Reshaping a minibinder for a Nostocales BFN domain protein

The target is a BFN domain-containing protein from Nostocales, possibly just one domain of it.

Target sequence: MNNLQKSAFTLVIQPEEKIENRVYIIVNYLAKTYLESQWLITEIDATGLLGNRLTSILNNQENTTISSSDFLQLLQEEGQILDLEATLVKSSQEIITVFIRDGYSVDILGVTELLPVNVLNNCIQVDANLFDTQETEISQPKINVVYQKIA

Starting binder, 68 residues: MSKAEKRKEKRKKNIRFFARLLEEALEKLSDFVEKNKDIIFSSKEKEEEFFKLLNEVYIFAFELSHVQ

Predicted starting complex, target first:
């Protein structure tokens, strides 16, 4: 119950999909589950009207929060999101973080058990440690292969 | 840091992230093939060839995940 572990999913967006639509689906589902929750926006790089509005929000105050309703409206604005980091916060608890990377992938980290299969359609589960920003340990290949020294 | 430099550093972080994603996918493929090698491979030679090629791709992904 209180020992929910973080899990993670990733989706490389197909050319025919608009990446903002997938994020909209995720945010919309969670808005129905977590009424009056807030999204903490810690990174945004976007084009168009969407980019101007979201960038203005961050420039006015660092790491600003917006409601799920406002976030959904912004996701429908004209523009493309290249990079996004947005965290759903409820009762001072971080529940789920949604990433957009390079306009290419949607990545999801947190209590992803809250998301049903249809919201996670075509996502693959990945190791949550891929999202670790502290790299204090020596990285080693995890596959048991024979190493050959490179020149 | 300029806006262009910040964008370049973010692209490097994204490249490292995608490379780690590839590493994880190759680990899963390796596990699956190892568990089913008696069905998948008709000979030991074919098994060795597969893992040699997999290892080559994995090493490249590992190096890419440390690009600076």

The site combines strands carrying Asp83, Arg101 and Tyr104, a loop residue, Asp102, and a helix carrying Leu130 and Phe131. The starting binder lays its first helix across this surface and its second against the target's Ser139 to Val145 stretch. All structures and outcomes here are computed predictions, untested by experiment.

Each trial alters the running best, initially the starting binder. Swapped residues belong to the binder, and the partners they touch belong to the target.

1. Q: Asn14, in the first helix, hydrogen-bonds to Asp83 and touches Arg101 and Asp102. What does Asn14Tyr do? A: It performs about the same in silico and is not kept. Tyrosine preserves those contacts and also packs against Asp83. The pose shifts, and the binder's Leu21 leaves Thr10, so gains and losses may cancel.

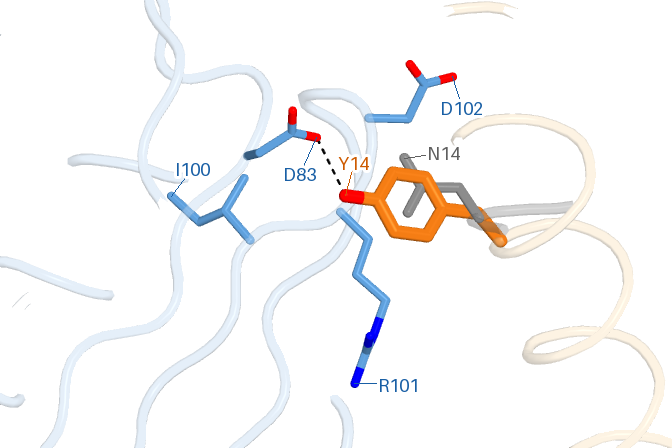
Asn14Tyr beside Asp83, Arg101 and Asp102, with the old side chain gray, the new one orange and target residues blue. Dashes in these pictures mark polar contacts in a single prediction; the text goes by what most predictions agree on, which may be fewer bonds.

2. Q: Arg11 grazes Asp102, Ser30 grazes Ile143, and Asn55 rests on Val145. How does Arg11Tyr+Ser30Thr+Asn55Trp fare? A: It ties with the running best, which stands. In a shifted pose, Tyr11 meets Asp102, Thr30 makes only glancing contact, and Trp55 lies against Ile143, Tyr147 and Ile150. Extra packing on the target's tail brings no evident net benefit.

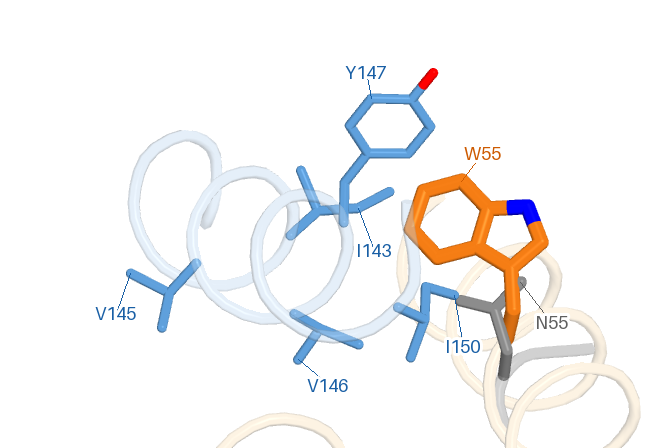
Asn55Trp with Ile143, Val145, Tyr147 and Ile150.

3. Q: Phe17 sits among Arg101, Asp107, Leu130 and Phe131. What follows from Phe17Leu? A: The variant underperforms in silico and is dropped. It has no reliable predicted placement. Leucine is hydrophobic too, but may lack the broad, flat face this spot needs.

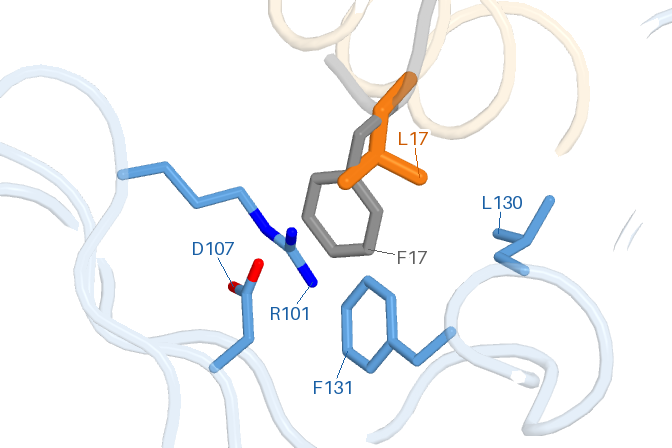
Phe17Leu with Arg101, Asp107, Leu130 and Phe131.

4. Q: In the second helix, Phe62 lies along Ser139, Gln140 and Pro141. What about Phe62Leu? A: The design holds level, and the swap is not adopted. Leucine finds no lasting partner, which suggests that the ring's contacts contribute little.

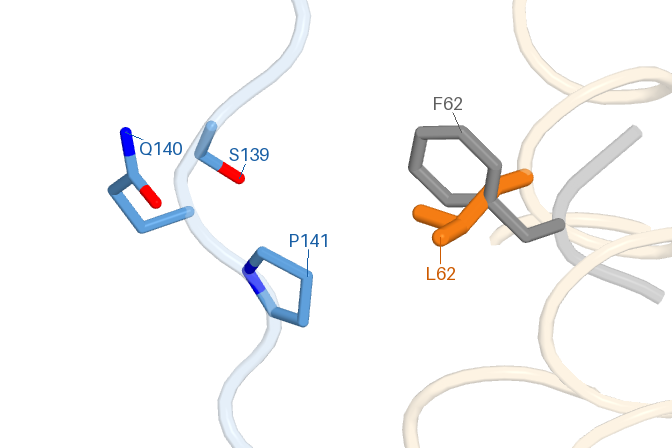
Phe62Leu with Ser139, Gln140 and Pro141.

5. Q: Arg20 leans on Leu130. How does Arg20Leu compare? A: It makes no real difference in silico, so arginine stays. Leucine only brushes Leu130, and this pose apparently needs neither arginine's reach nor its charge.

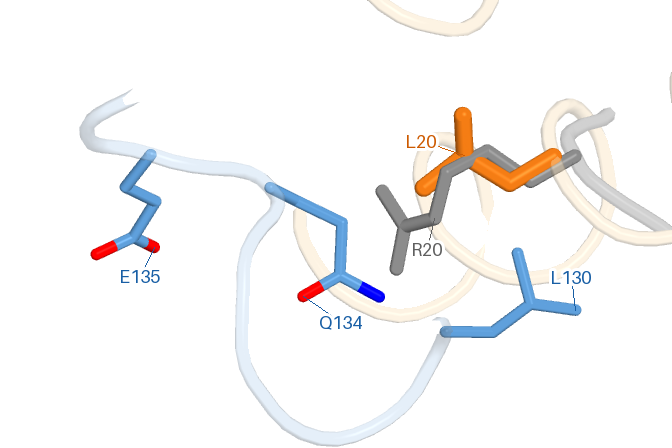
Arg20Leu with Leu130, Gln134 and Glu135.

6. Q: Asn14 again starts with its hydrogen bond to Asp83, next to Arg101 and Asp102. What does Asn14Gln give? A: It underperforms and is discarded. The binder cannot be placed with confidence. Since the larger tyrosine fits, size alone is an unlikely cause; a longer, more flexible amide may hold the bond poorly.

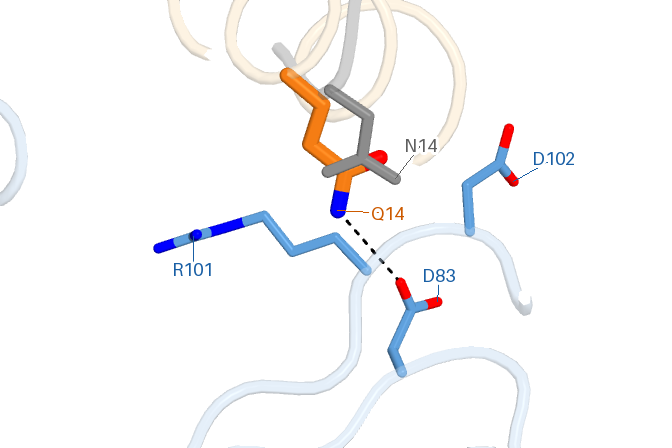
Asn14Gln with Asp83, Arg101 and Asp102.

7. Q: What happens when Phe17Gln replaces the ring that touches Arg101, Asp107, Leu130 and Phe131? A: This design underperforms in silico and is set aside. Again no dependable pose emerges. A polar amide is probably a poor partner for the target's leucine and phenylalanine.

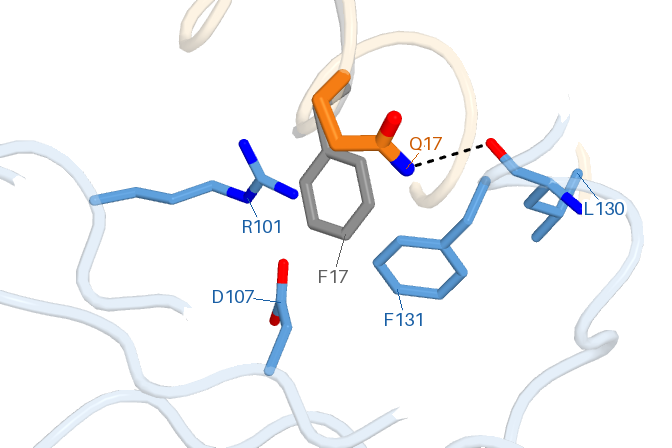
Phe17Gln with Arg101, Asp107, Leu130 and Phe131.

8. Q: Lys35 has no stable partner, Phe62 lies on Ser139 to Pro141, and Glu63 skims Ile150. What comes of Lys35Glu+Phe62Asp+Glu63Phe? A: It outperforms by a wide margin in silico and becomes the running best. Glu35 and Asp62 make no lasting contact, but the pose shifts and Phe63 settles on Thr10 and Ser105. The binder's Glu56 reaches Ile124, and its Ile59 reaches Val12. Seating the second helix on this largely nonpolar patch plausibly explains the gain, though no single swap can be credited.

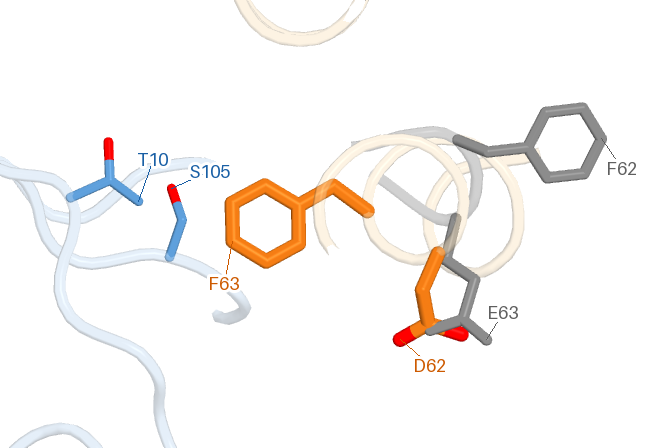
Phe62Asp and Glu63Phe with Thr10 and Ser105, the old binder overlaid on the new pose.

9. Q: Phe17 still touches Arg101, Asp107, Leu130 and Phe131. How does Phe17His do? A: It underperforms heavily and is rejected. Histidine meets Arg101 and Phe131 and hydrogen-bonds to Asp107, but loses Leu130. The pose moves, undoing the second helix's packing on Val12 and Ile124. Together, the substitutions here suggest a need for a large, nonpolar ring.

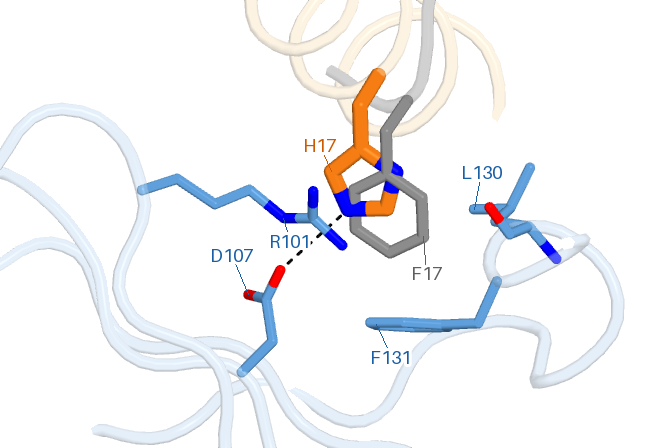
Phe17His with Arg101, Asp107, Leu130 and Phe131.

10. Q: Glu24 touches Val126 and hydrogen-bonds to the backbone of Asp127, close to that residue's negative charge. What is the effect of Glu24Ala? A: It outperforms in silico and is carried forward. Alanine tucks against Leu130, and the binder's Asp31 gains a salt bridge to Lys149, although its Arg11 loses one to Asp102. Relieving the repulsion between two acids likely outweighs the lost hydrogen bond.

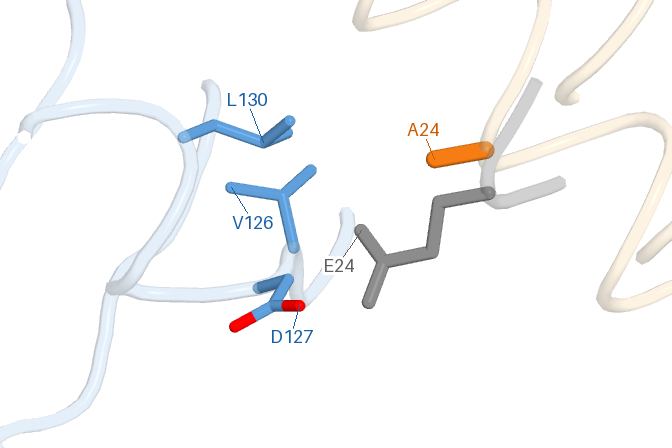
Glu24Ala with Val126, Asp127 and Leu130.

11. Q: Arg7 pairs with Asp45, Asp31 pairs with Lys149, and Phe60 covers Thr10, Ile124 and Val126. What does Arg7Leu+Asp31Ser+Phe60His do? A: It underperforms badly, leaving the running best in place. Both salt bridges vanish, and His60 only grazes the phenylalanine's partners. Lost charge pairing, weaker hydrophobic packing or both could be responsible.

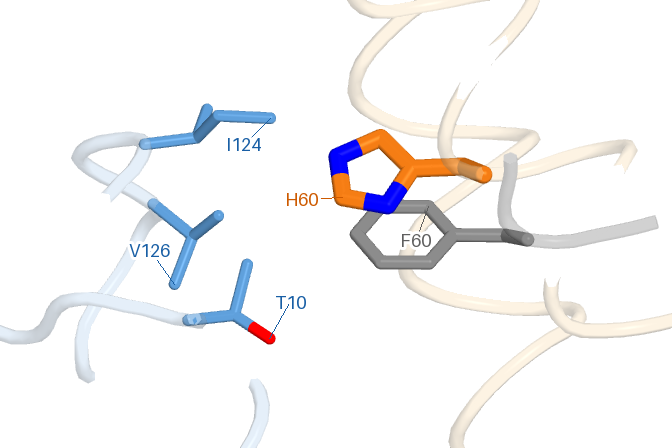
Phe60His with Thr10, Ile124 and Val126.

12. Q: Arg16, within the first helix, has no regular contact with the target. What about Arg16Pro? A: In silico it underperforms sharply and is not retained. Proline has no steady partner either, yet the pose shifts and the binder's Ile59 and Phe60 lose Ile124 and Thr10, respectively. Proline cannot donate a backbone hydrogen bond, so it probably distorts the helix.

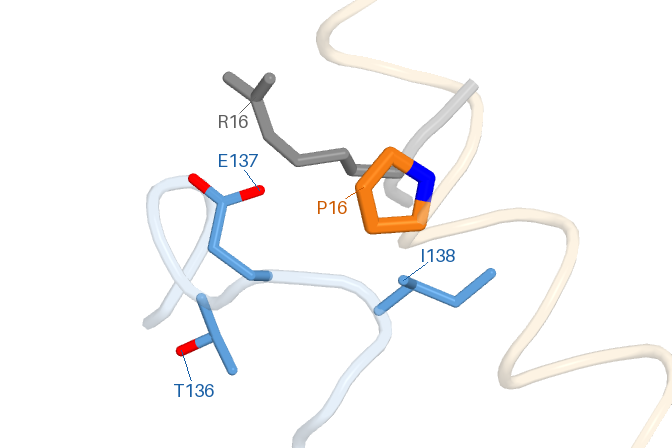
Arg16Pro with Thr136, Glu137 and Ile138.

13. Q: In the current pose, Asn14 hydrogen-bonds to Asp83 and touches Arg101. How does Asn14Tyr fare here? A: It outperforms, and joins the running best. Tyrosine keeps the bond and packs against Asp83, Arg101 and Asp102. The binder's Arg7 gains salt bridges to Asp83 and Asp102, and its Arg11 regains Asp102. This swap was neutral in trial 1, so its value seems to depend on the surrounding interface.

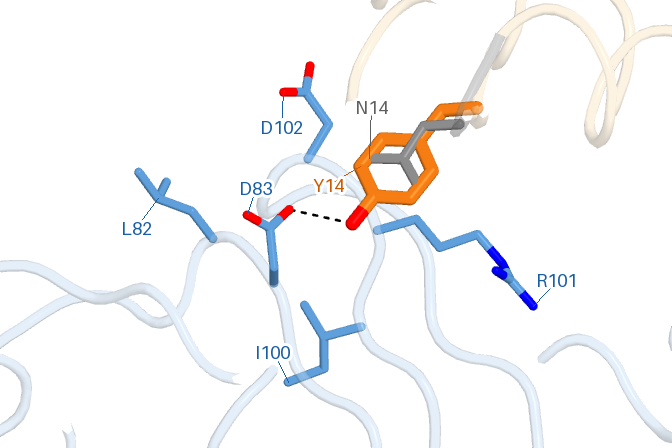
Asn14Tyr with Leu82, Asp83, Ile100, Arg101 and Asp102.

14. Q: Lys28 brushes Gln125, Asp62 now hydrogen-bonds to Tyr104, and Phe63 touches Thr10, Tyr104 and Ser105. What results from Lys28Glu+Asp62Asn+Phe63Val? A: The design underperforms by a large margin and is abandoned. None of the new residues holds a contact, and the shifted binder loses packing on Val12 and Ile124. Valine may be too short to replace the ring, but its effect cannot be separated from the others.

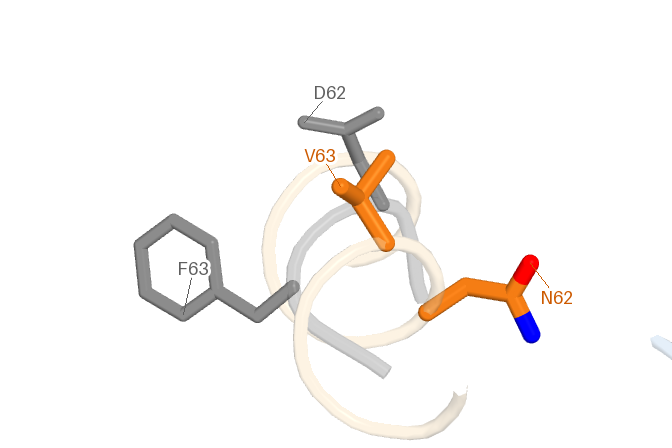
Phe63Val and Asp62Asn, the old binder overlaid on the new pose, with no target residue near enough to draw.

15. Q: Phe18 rests on Arg101 and Ser105, while Glu23 and Leu64 have no steady partners. How does Phe18Tyr+Glu23Asn+Leu64Ile compare? A: It comes out even in silico and is not taken up. Tyr18 keeps the packing and adds a hydrogen bond to Ser105, Asn23 touches Ile138, and Ile64 stays clear. The binder's Phe17 trades Leu130 for Asp107, perhaps offsetting the additions.

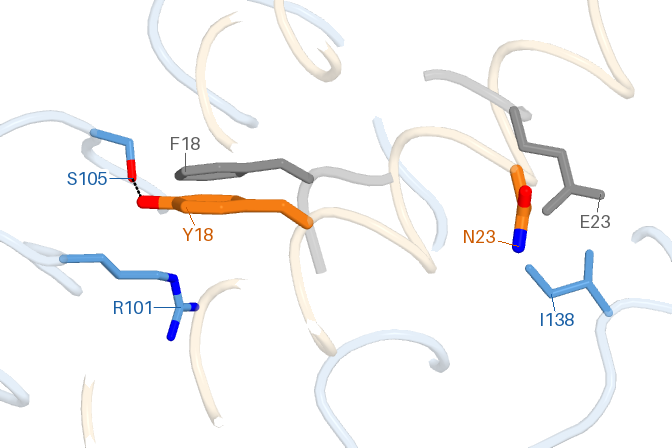
Phe18Tyr and Glu23Asn with Arg101, Ser105 and Ile138.

16. Q: Phe18 touches Arg101 and Ser105, Leu21 touches Val126, and Ile59 touches Val12 and Ile124. What does Phe18Tyr+Leu21His+Ile59Lys give? A: It underperforms severely, so the running best stands. In a shifted pose, Tyr18 bonds to Ser105, His21 moves to Leu130 and Phe131, and Lys59 ends up on Tyr147. Tyr18 was tolerated in trial 15, so the likelier cause is putting polar side chains where nonpolar ones met the target's valines and isoleucine.

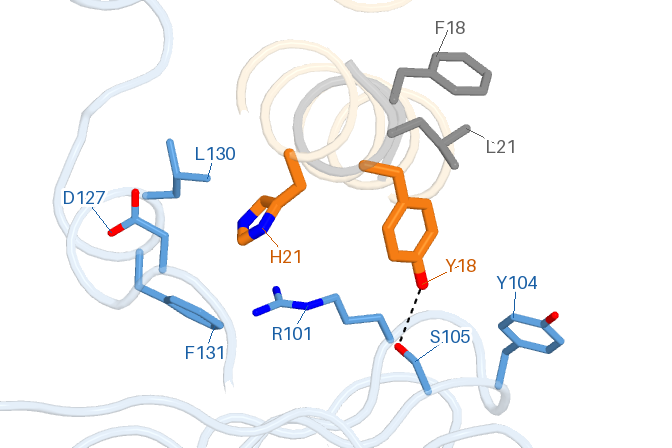
Leu21His and Phe18Tyr with Arg101, Ser105, Leu130 and Phe131, the old binder overlaid on the new pose.

17. Q: His66 packs on Asp102 and Tyr104, hydrogen-bonding to both the side chain and backbone of Asp102. What follows from His66Ile? A: The swap underperforms in silico and is not kept. Isoleucine touches only Tyr104, which the binder's Asp62 now releases. A hydrocarbon side chain cannot supply histidine's hydrogen bonds, which probably explains the decline.

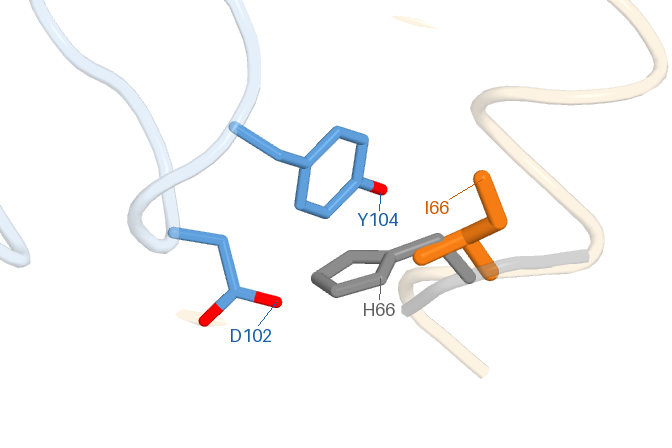
His66Ile with Asp102 and Tyr104.

18. Q: Arg11 forms a salt bridge with Asp102, Lys13 skims Glu85, and Val67 touches Asp102. How does Arg11Gln+Lys13Arg+Val67Ser do? A: It underperforms greatly and is dropped. Gln11 hydrogen-bonds to Asp102, Arg13 pairs with Glu43, and Ser67 loses contact. The pose shifts, pulling the second helix off Val12 and Ile124. A weaker hold around Asp102 may be the cause, though no swap is tested alone.

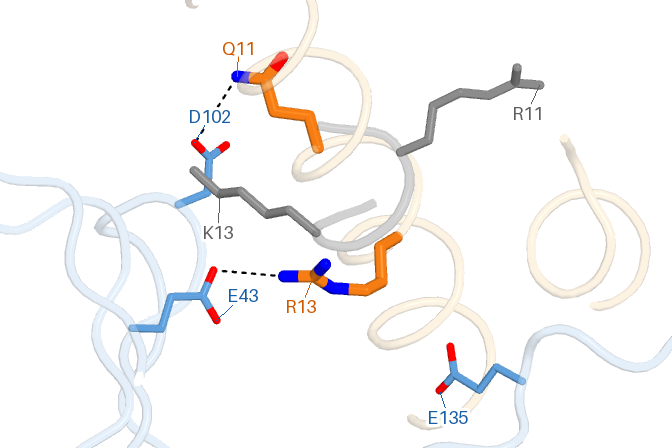
Lys13Arg and Arg11Gln with Glu43, Asp102 and Glu135, the old binder overlaid on the new pose.

The best design overall comes from trial 13 and carries Asn14Tyr+Glu24Ala+Lys35Glu+Phe62Asp+Glu63Phe. It far outperforms the starting binder in silico, with a confidently predicted interface.

Final sequence: MSKAEKRKEKRKKYIRFFARLLEAALEKLSDFVEENKDIIFSSKEKEEEFFKLLNEVYIFADFLSHVQ

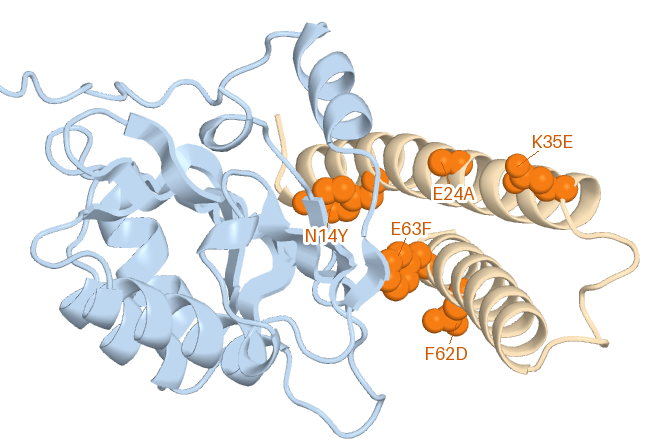
The final complex, with the target pale blue, the binder pale orange and side chains that differ from the start as orange spheres.

For this target, the predictions favor nonpolar packing from both binder helices. On the first, they favor phenylalanine at 17 against the target's Arg101, Leu130 and Phe131, an aromatic ring at 18 and leucine at 21. On the second, they favor Ile59, Phe60 and Phe63 over the target's Thr10, Val12, Ile124 and Val126, although the evidence for these and for position 21 comes from combined swaps.

Around the target's acidic Asp45, Asp83 and Asp102, the favored binder offers arginines at 7 and 11, tyrosine at 14 once the second helix is seated, and a hydrogen-bonding histidine at 66. Position 24 does better with a small, neutral side chain than with an acid beside the target's Asp127. The predictions argue against proline inside the first helix, smaller or polar residues at the hydrophobic contacts, and trading those contacts for packing on the target's tail.